A nanobody against an acyl carrier protein from Pedobacter steynii

The surface covered by this nanobody was a mostly helical face of the acyl carrier protein from Pedobacter steynii, together with the loop at its N-terminus. Leucines and a methionine lay there among acidic side chains, with a tyrosine and an arginine on another stretch of helix. Everything said here about structures and binding came from computational prediction, and none of it was measured.

The target sequence was: MKKLTETDLMVLDSILEACPTEKVERYLAPGASLADDLGLSRHEINLIGFTVEQELQYRGFPALTDEQILSWEKVQDIIDAVVGITAANSK

The starting nanobody was: QVQLQESGGGLVQPGGSLRLSCAASGSVSTIKSTGWYRQPPGKQREWVATIFRGNLTLYADSVKGRFAISRDNAKNTVYLQMNDLKPEDTAVYYCNARLRFGESWGQGTQVTVSS

Here is the predicted structure of the unmutated complex.
Amino acid sequence: MKKLTETDLMVLDSILEACPTEKVERYLAPGASLADDLGLSRHEINLIGFTVEQELQYRGFPALTDEQILSWEKVQDIIDAVVGITAANSK
Amino acid sequence: QVQLQESGGGLVQPGGSLRLSCAASGSVSTIKSTGWYRQPPGKQREWVATIFRGNLTLYADSVKGRFAISRDNAKNTVYLQMNDLKPEDTAVYYCNARLRFGESWGQGTQVTVSS
């Protein structure tokens, strides 16, 4: 079982919004590699970071750091970053 | 502004089937994904299934293989086909639309699975 959280769903939505490519639409999952499975370039990963930052800002949370975005290799890394921000800044 | 209206709930015997519908109106082009949640009696609301843009679908483990989420874009309607229903599936089922900013919820439809 993997109970998908609201954070999981928000991140998946943000990836699809930023990069609605055939590979993303077919293979998107928390365990997917951004480069190898989804075929995403550094530029596309940065675009995803921007899209996630907009959603975080809308919800009143701090932005991601450049170091966090540069470190992402899997979809789960993005989810973990957002979970960290939202958990630390709840309320 | 997006409004959601659920329908299709009811009373059904164990092993039976129901199809829920979630009709969206208003600014429907702003919808990023649509999902179903359910609230069993006396329990917290739990995620059931989501359909994303590009028709990616994800399901909670408890309903995999029994439930199928689908979309008819011409009717702005998302469906939840529920097969092999069990008493544990008894709940109020809610439709949720995730928007670019924010979200919208329907009012819920009761599903009761009982002998």

Residues were numbered sequentially along each chain, without an antibody numbering scheme. In the starting model, the binder's CDR1 met the target's D13 and E17, CDR2 covered a group of leucines, and CDR3 reached from E6 to Y58. The binder's framework lay against the target's N-terminal loop. Each candidate carried one substitution and was compared with the template, meaning the best design up to that point.

We began in CDR3 with G102A, which was predicted to be harmless. The glycine had only grazed the target's Y58, and alanine found no lasting partner. The binder's F101 gained contacts with the target's Q54 and Y58, while its D61 left the target's M1. With no net change, the starting design remained the template.

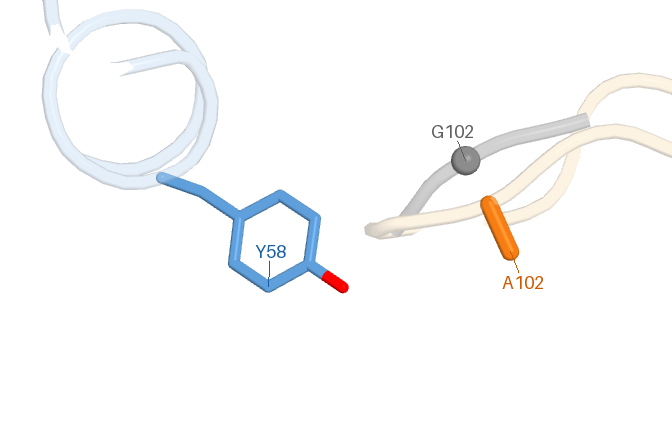
G102A near the target's Y58, with the old side chain gray, the new one orange and target residues blue, as in every close-up. Dashes in these pictures mark polar contacts in a single prediction; a bond that most other predictions lack is treated as absent in the text.

R100L, in the same loop, ranked worse. Arginine had formed a salt bridge with the target's E17, which a neutral leucine could not do. The candidate could not be placed reliably on the target, so the lost charge pairing was only a plausible cause.

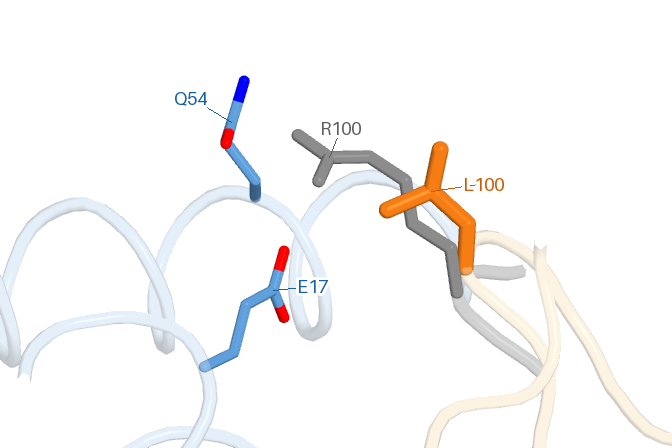
R100L with the target's E17 and Q54.

In CDR2, F52N weakened predicted binding. The phenyl ring had rested against the target's L9, L12, D13 and L16, a largely hydrophobic patch. No dependable arrangement emerged with asparagine, which was probably too small and polar to cover those leucines.

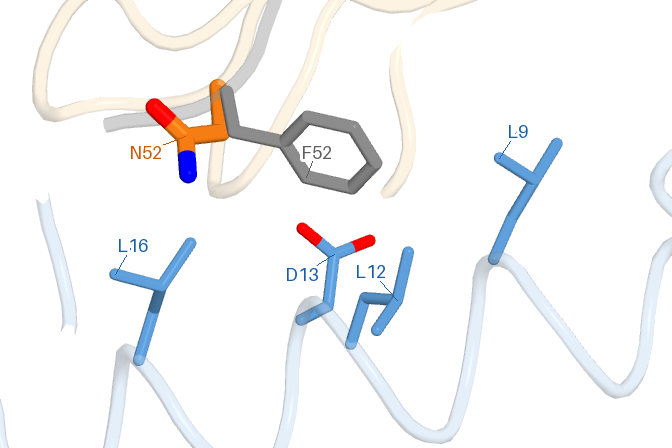
F52N laid onto the template's pose, with the target's L9, L12, D13 and L16.

Back in CDR3, F101N was a predicted loss. Phenylalanine had leaned on the target's Y58, and with asparagine the binder's position became uncertain. Losing the ring was an obvious suspect, but one substitution could not separate the effect of what left from that of what arrived.

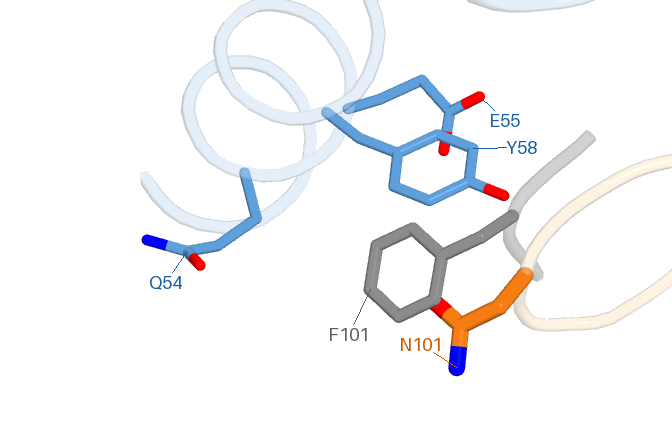
F101N with the target's Q54, E55 and Y58.

The CDR2 substitution T50D was predicted to be harmful. Threonine had just brushed the target's L9, and the aspartate version gave no trustworthy complex. A negative charge next to a leucine, on an already acidic face, was likely a poor match.

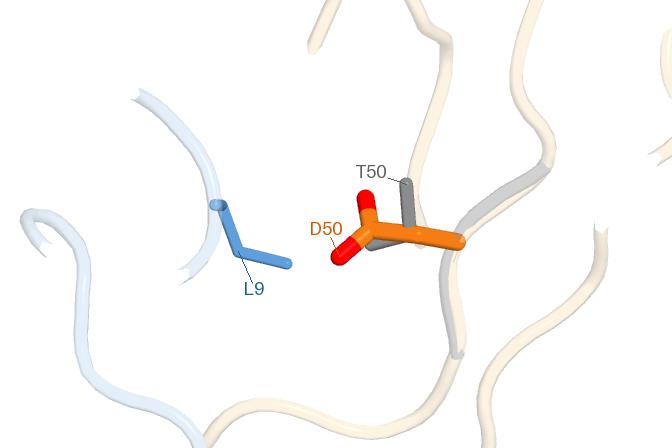
T50D laid onto the template's pose, beside the target's L9.

Further along CDR2, L56F also ranked worse. Leucine had sat against the target's L28, and phenylalanine left the docking unresolved. Since both were hydrophobic, the difficulty may have been the size and flat shape of the ring.

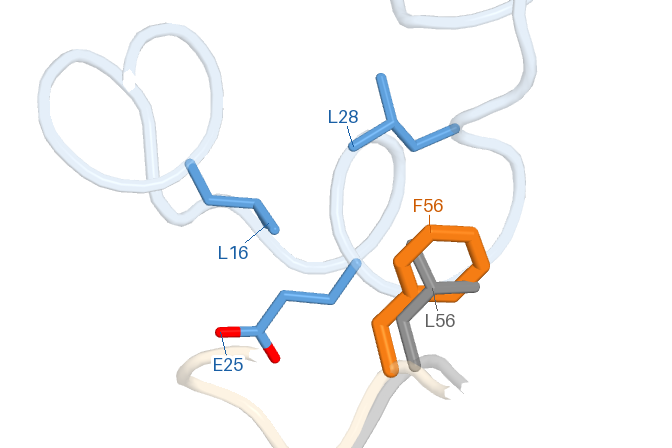
L56F with the target's L16, E25 and L28.

With F52Y, predicted binding was weaker. Tyrosine kept the ring that had covered the target's L9, L12, D13 and L16, adding only a hydroxyl, yet no convincing binding mode was found. Together with F52N, this suggested that the patch tolerated polar groups poorly.

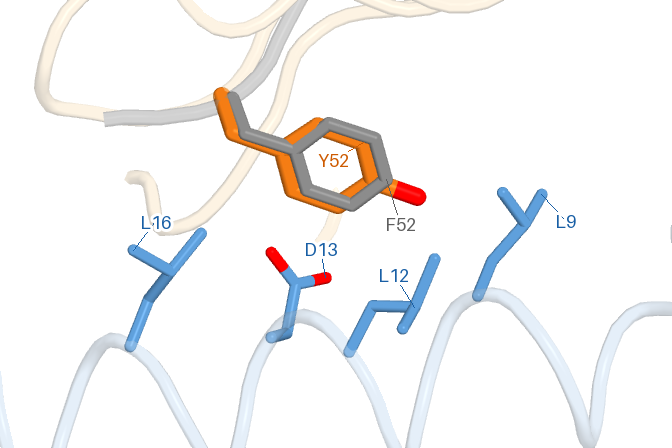
F52Y laid onto the template's pose, with the target's L9, L12, D13 and L16.

In CDR1, K32Y came out as a predicted loss. Lysine had lain along the target's D13 and formed a salt bridge with E17. The tyrosine candidate had no well-defined placement, perhaps because a rigid, neutral ring could not replace a flexible positive group among these acids.

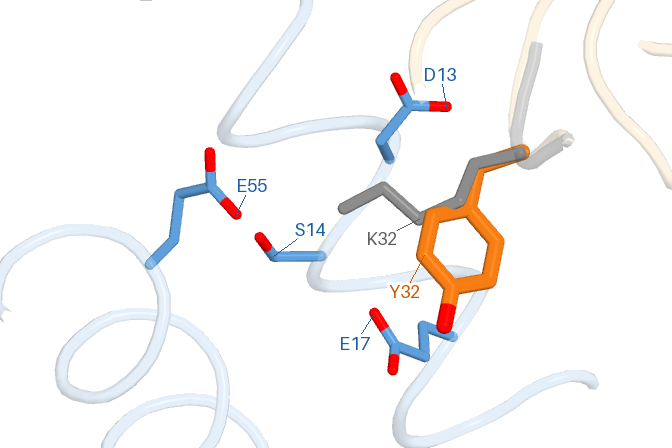
K32Y laid onto the template's pose, with the target's D13, S14, E17 and E55.

The CDR3 substitution F101P was predicted to be helpful. Proline kept the contact with the target's Y58, so an aromatic ring was not required. Elsewhere, the binder's Y37 came against the target's E6, and its R53 against P20. Proline restricts the backbone, and a reshaped loop may have let the nanobody settle differently. This candidate became the template.

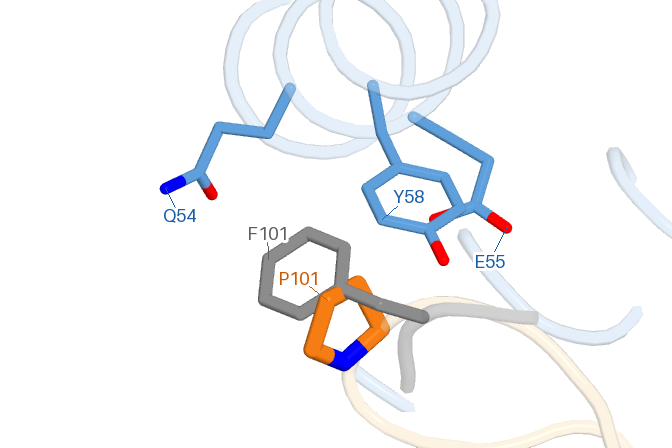
F101P with the target's Q54, E55 and Y58.

R53N, in CDR2, ranked far worse. Arginine had been touching the target's P20, and with asparagine the complex could not be modelled with confidence. That contact hardly explained so large a loss, although giving up length and positive charge near the target's E25 may have contributed.

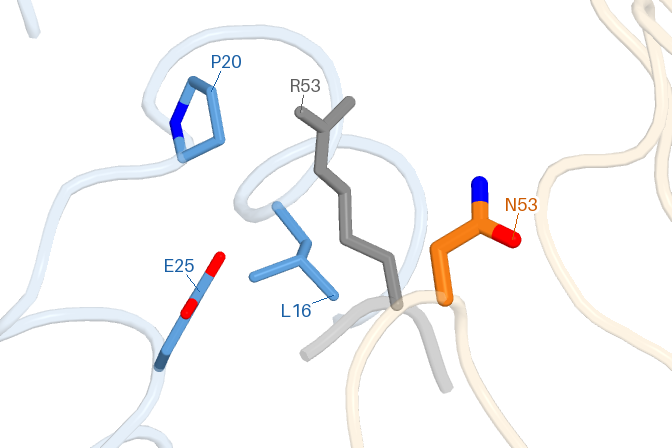
R53N with the target's L16, P20 and E25.

P101G, in CDR3, made predicted binding stronger. Proline's contact with the target's Y58 gave way to a hydrogen bond from the glycine backbone to E55. The binder's R100 took over Y58, lying against it and hydrogen bonding to it, and its L56 reached the target's L16. Three contacts with the target lapsed: Y37 with E6, W47 with L9, and R53 with P20. Since proline and glycine both improved on phenylalanine while asparagine did not, loop shape seemed to matter more than side-chain coverage. Glycine was carried forward.

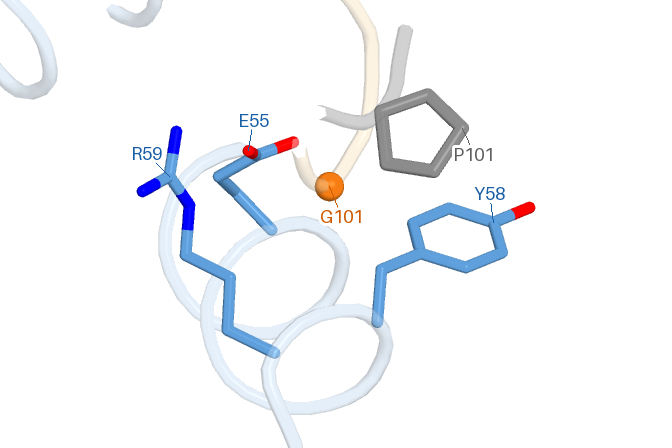
P101G with the target's E55, Y58 and R59, the old binder laid onto the new pose.

G54Q, in CDR2, was predicted to be harmful. Glycine had scarcely reached the target's E25, whereas glutamine touched L16, P20 and E25. The binder's T50 also gained the target's L9, but F52 lost it, and L56 lost L16. The added side chain may have nudged the loop off the leucines, trading useful contacts for poorer ones.

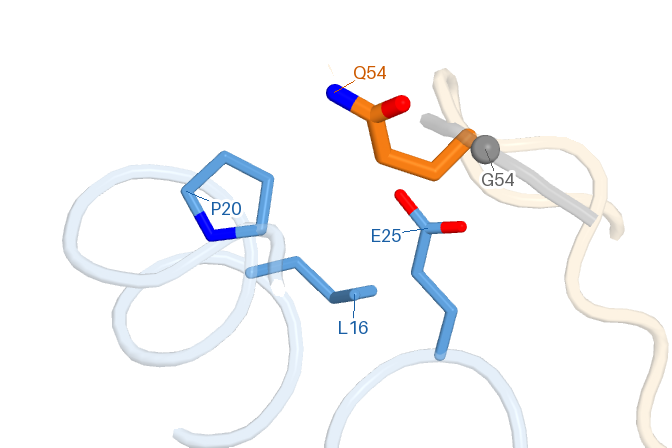
G54Q with the target's L16, P20 and E25.

In CDR3, R98L ranked worse. Arginine had rested on the target's L9 and formed a salt bridge with D13; leucine touched M10 and D13 instead. The binder's K32 gained a salt bridge to D13 but lost one to E55, and its W47 regained L9. The binder's Y37 still met E6 but without its hydrogen bond, and S33 lost its hydrogen bond to D13. The branched leucine apparently disturbed more than it added.

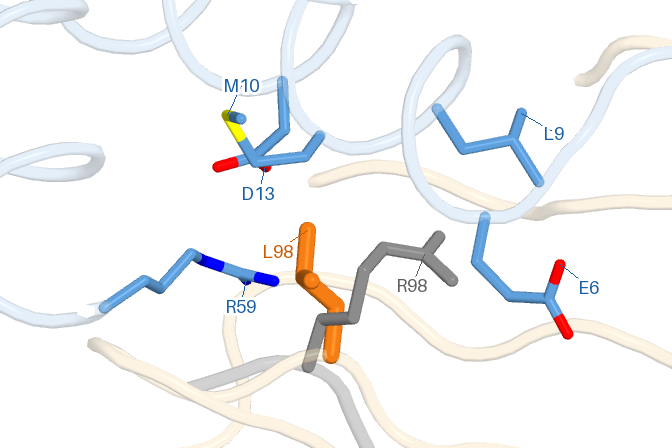
R98L with the target's E6, L9, M10, D13 and R59.

At the same position, R98N gave weaker predicted binding. Asparagine offered the target's D13 a hydrogen bond in place of the salt bridge and did not retain L9. The binder also lost Y37's hydrogen bond to E6 and L56's contact with L16. A short polar group seemed unable to cover the hydrophobic part of this site.

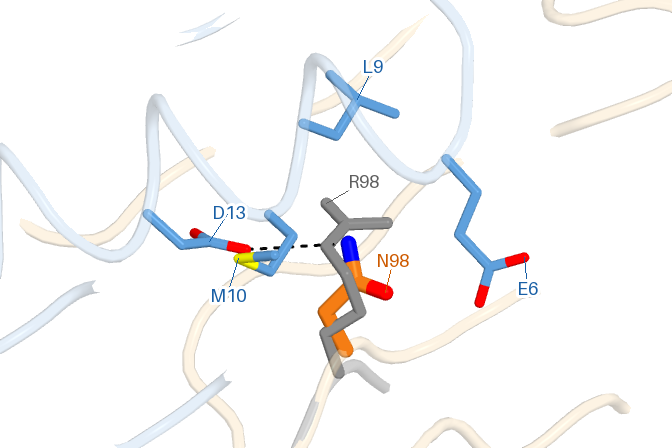
R98N with the target's E6, L9, M10 and D13.

S33Q, in CDR1, produced a large predicted loss. Serine had hydrogen bonded to the target's D13, and the glutamine candidate found no credible seat on the target. Glutamine can also donate hydrogen bonds, so its greater length was the likelier problem.

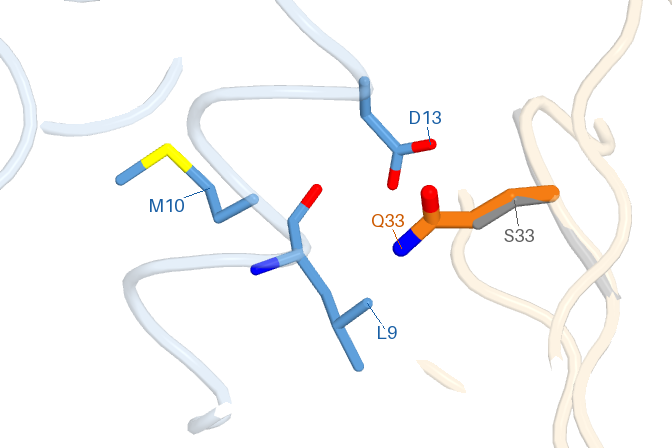
S33Q laid onto the template's pose, with the target's L9, M10 and D13.

Returning to CDR3, R98M was a predicted gain. Methionine gave up the salt bridge to the target's D13 but lay across E6, L9, M10 and D13. In the framework, R45 formed a salt bridge with the target's E6, W47 regained L9, and Y37 exchanged its hydrogen bond to E6 for simple contact. The binder's F52 left L9, and L56 left L16. Considering leucine and asparagine too, the site appeared to prefer a long, unbranched, flexible chain, with charge optional. The template now carried M98.

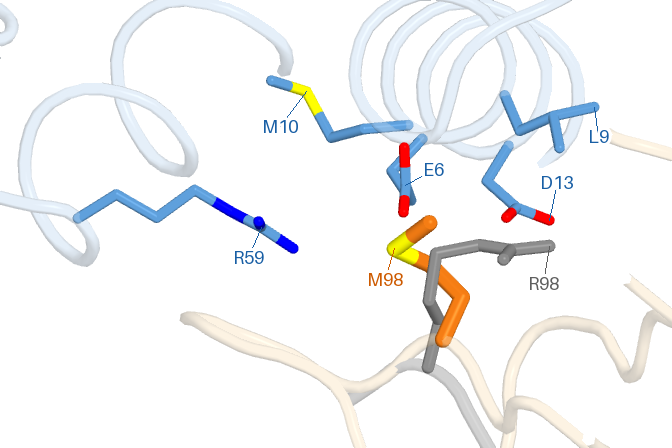
R98M with the target's E6, L9, M10, D13 and R59.

Nearby in CDR3, R100I ranked worse. Isoleucine preserved the contact with the target's Y58 but not the salt bridge to E17, and the binder's E103 lost its own salt bridge to the target's R59. As with R100L, a branched hydrophobic residue seemed a poor replacement for arginine's reach and charge.

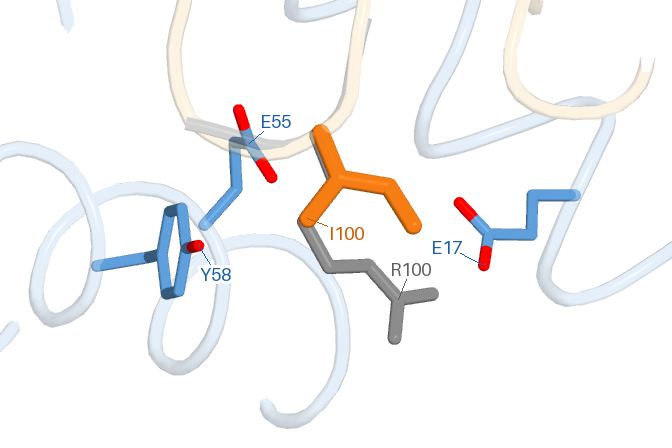
R100I with the target's E17, E55 and Y58.

In CDR2, T50W made predicted binding much weaker. Threonine by now sat against the target's L9, and tryptophan yielded no reliable model of the complex. The large ring probably had no room. Alongside T50D, this pointed to a need for something small and uncharged.

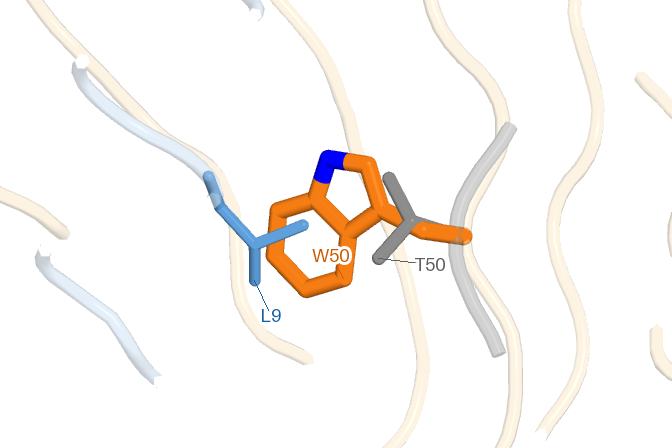
T50W beside the target's L9.

The CDR3 substitution E103S was predicted to be helpful. Glutamate had formed a salt bridge with the target's R59, but had also pressed against E6, a like charge. Serine hydrogen bonded to E6 instead. The binder's L58 gained the target's M1, while Y37, R45 and W105 all lost their interactions with E6. Relieving the repulsion plausibly outweighed those losses, and the serine was kept.

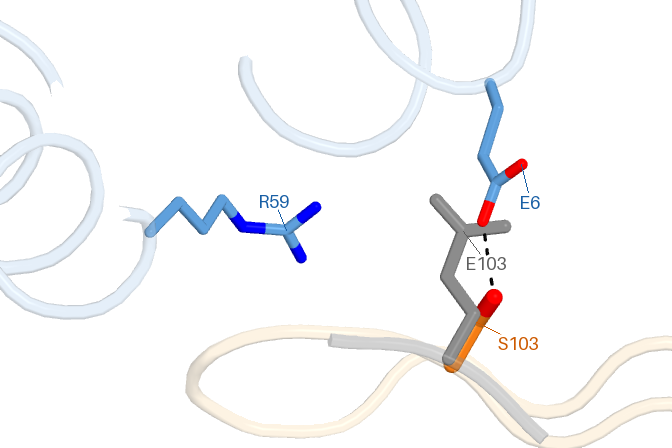
E103S with the target's E6 and R59.

That candidate was the best overall. It combined R98M, F101G (reached by way of proline) and E103S, ranked far better than the starting design, and had a confidently predicted interface.

Its sequence was: QVQLQESGGGLVQPGGSLRLSCAASGSVSTIKSTGWYRQPPGKQREWVATIFRGNLTLYADSVKGRFAISRDNAKNTVYLQMNDLKPEDTAVYYCNAMLRGGSSWGQGTQVTVSS

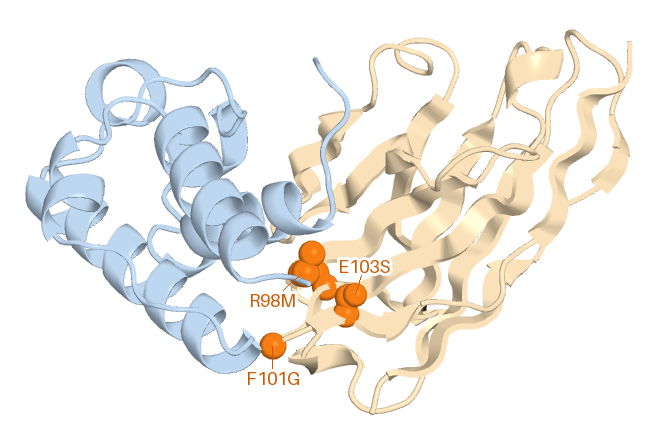
The final complex, with the target pale blue, the binder pale orange and side chains that differ from the start as orange spheres.

So what did this target want from a binder? Over its leucines, the predictions favored closely fitted, largely nonpolar side chains: the binder's F52 on L12 and L16, L56 on L28, and a small T50 on L9. They favored the flexible M98 across the target's E6, L9, M10 and D13. Against the acids, they favored the binder's positive K32, paired with E17 and E55, and short hydrogen-bond donors, S33 for D13 and S103 for E6.

In CDR3, the preferred loop had glycine at 101, with its backbone bonded to the target's E55 and the backbones of L99 and G102 bonded to R59. Arginine was favored at binder positions 53 and 100, although in the final model R53 had no steady partner and R100 lay on Y58 without its E17 salt bridge. The framework's E46, W47, L58 and D61 covered the target's N-terminal loop, but were never varied.

The predictions argued against polar groups at binder position 52, added bulk at 33, 50, 54 and 56, and branched hydrophobic residues at 98 and 100. They also disfavored removing the positive charge at 32, or placing a negative one beside the target's E6 or L9.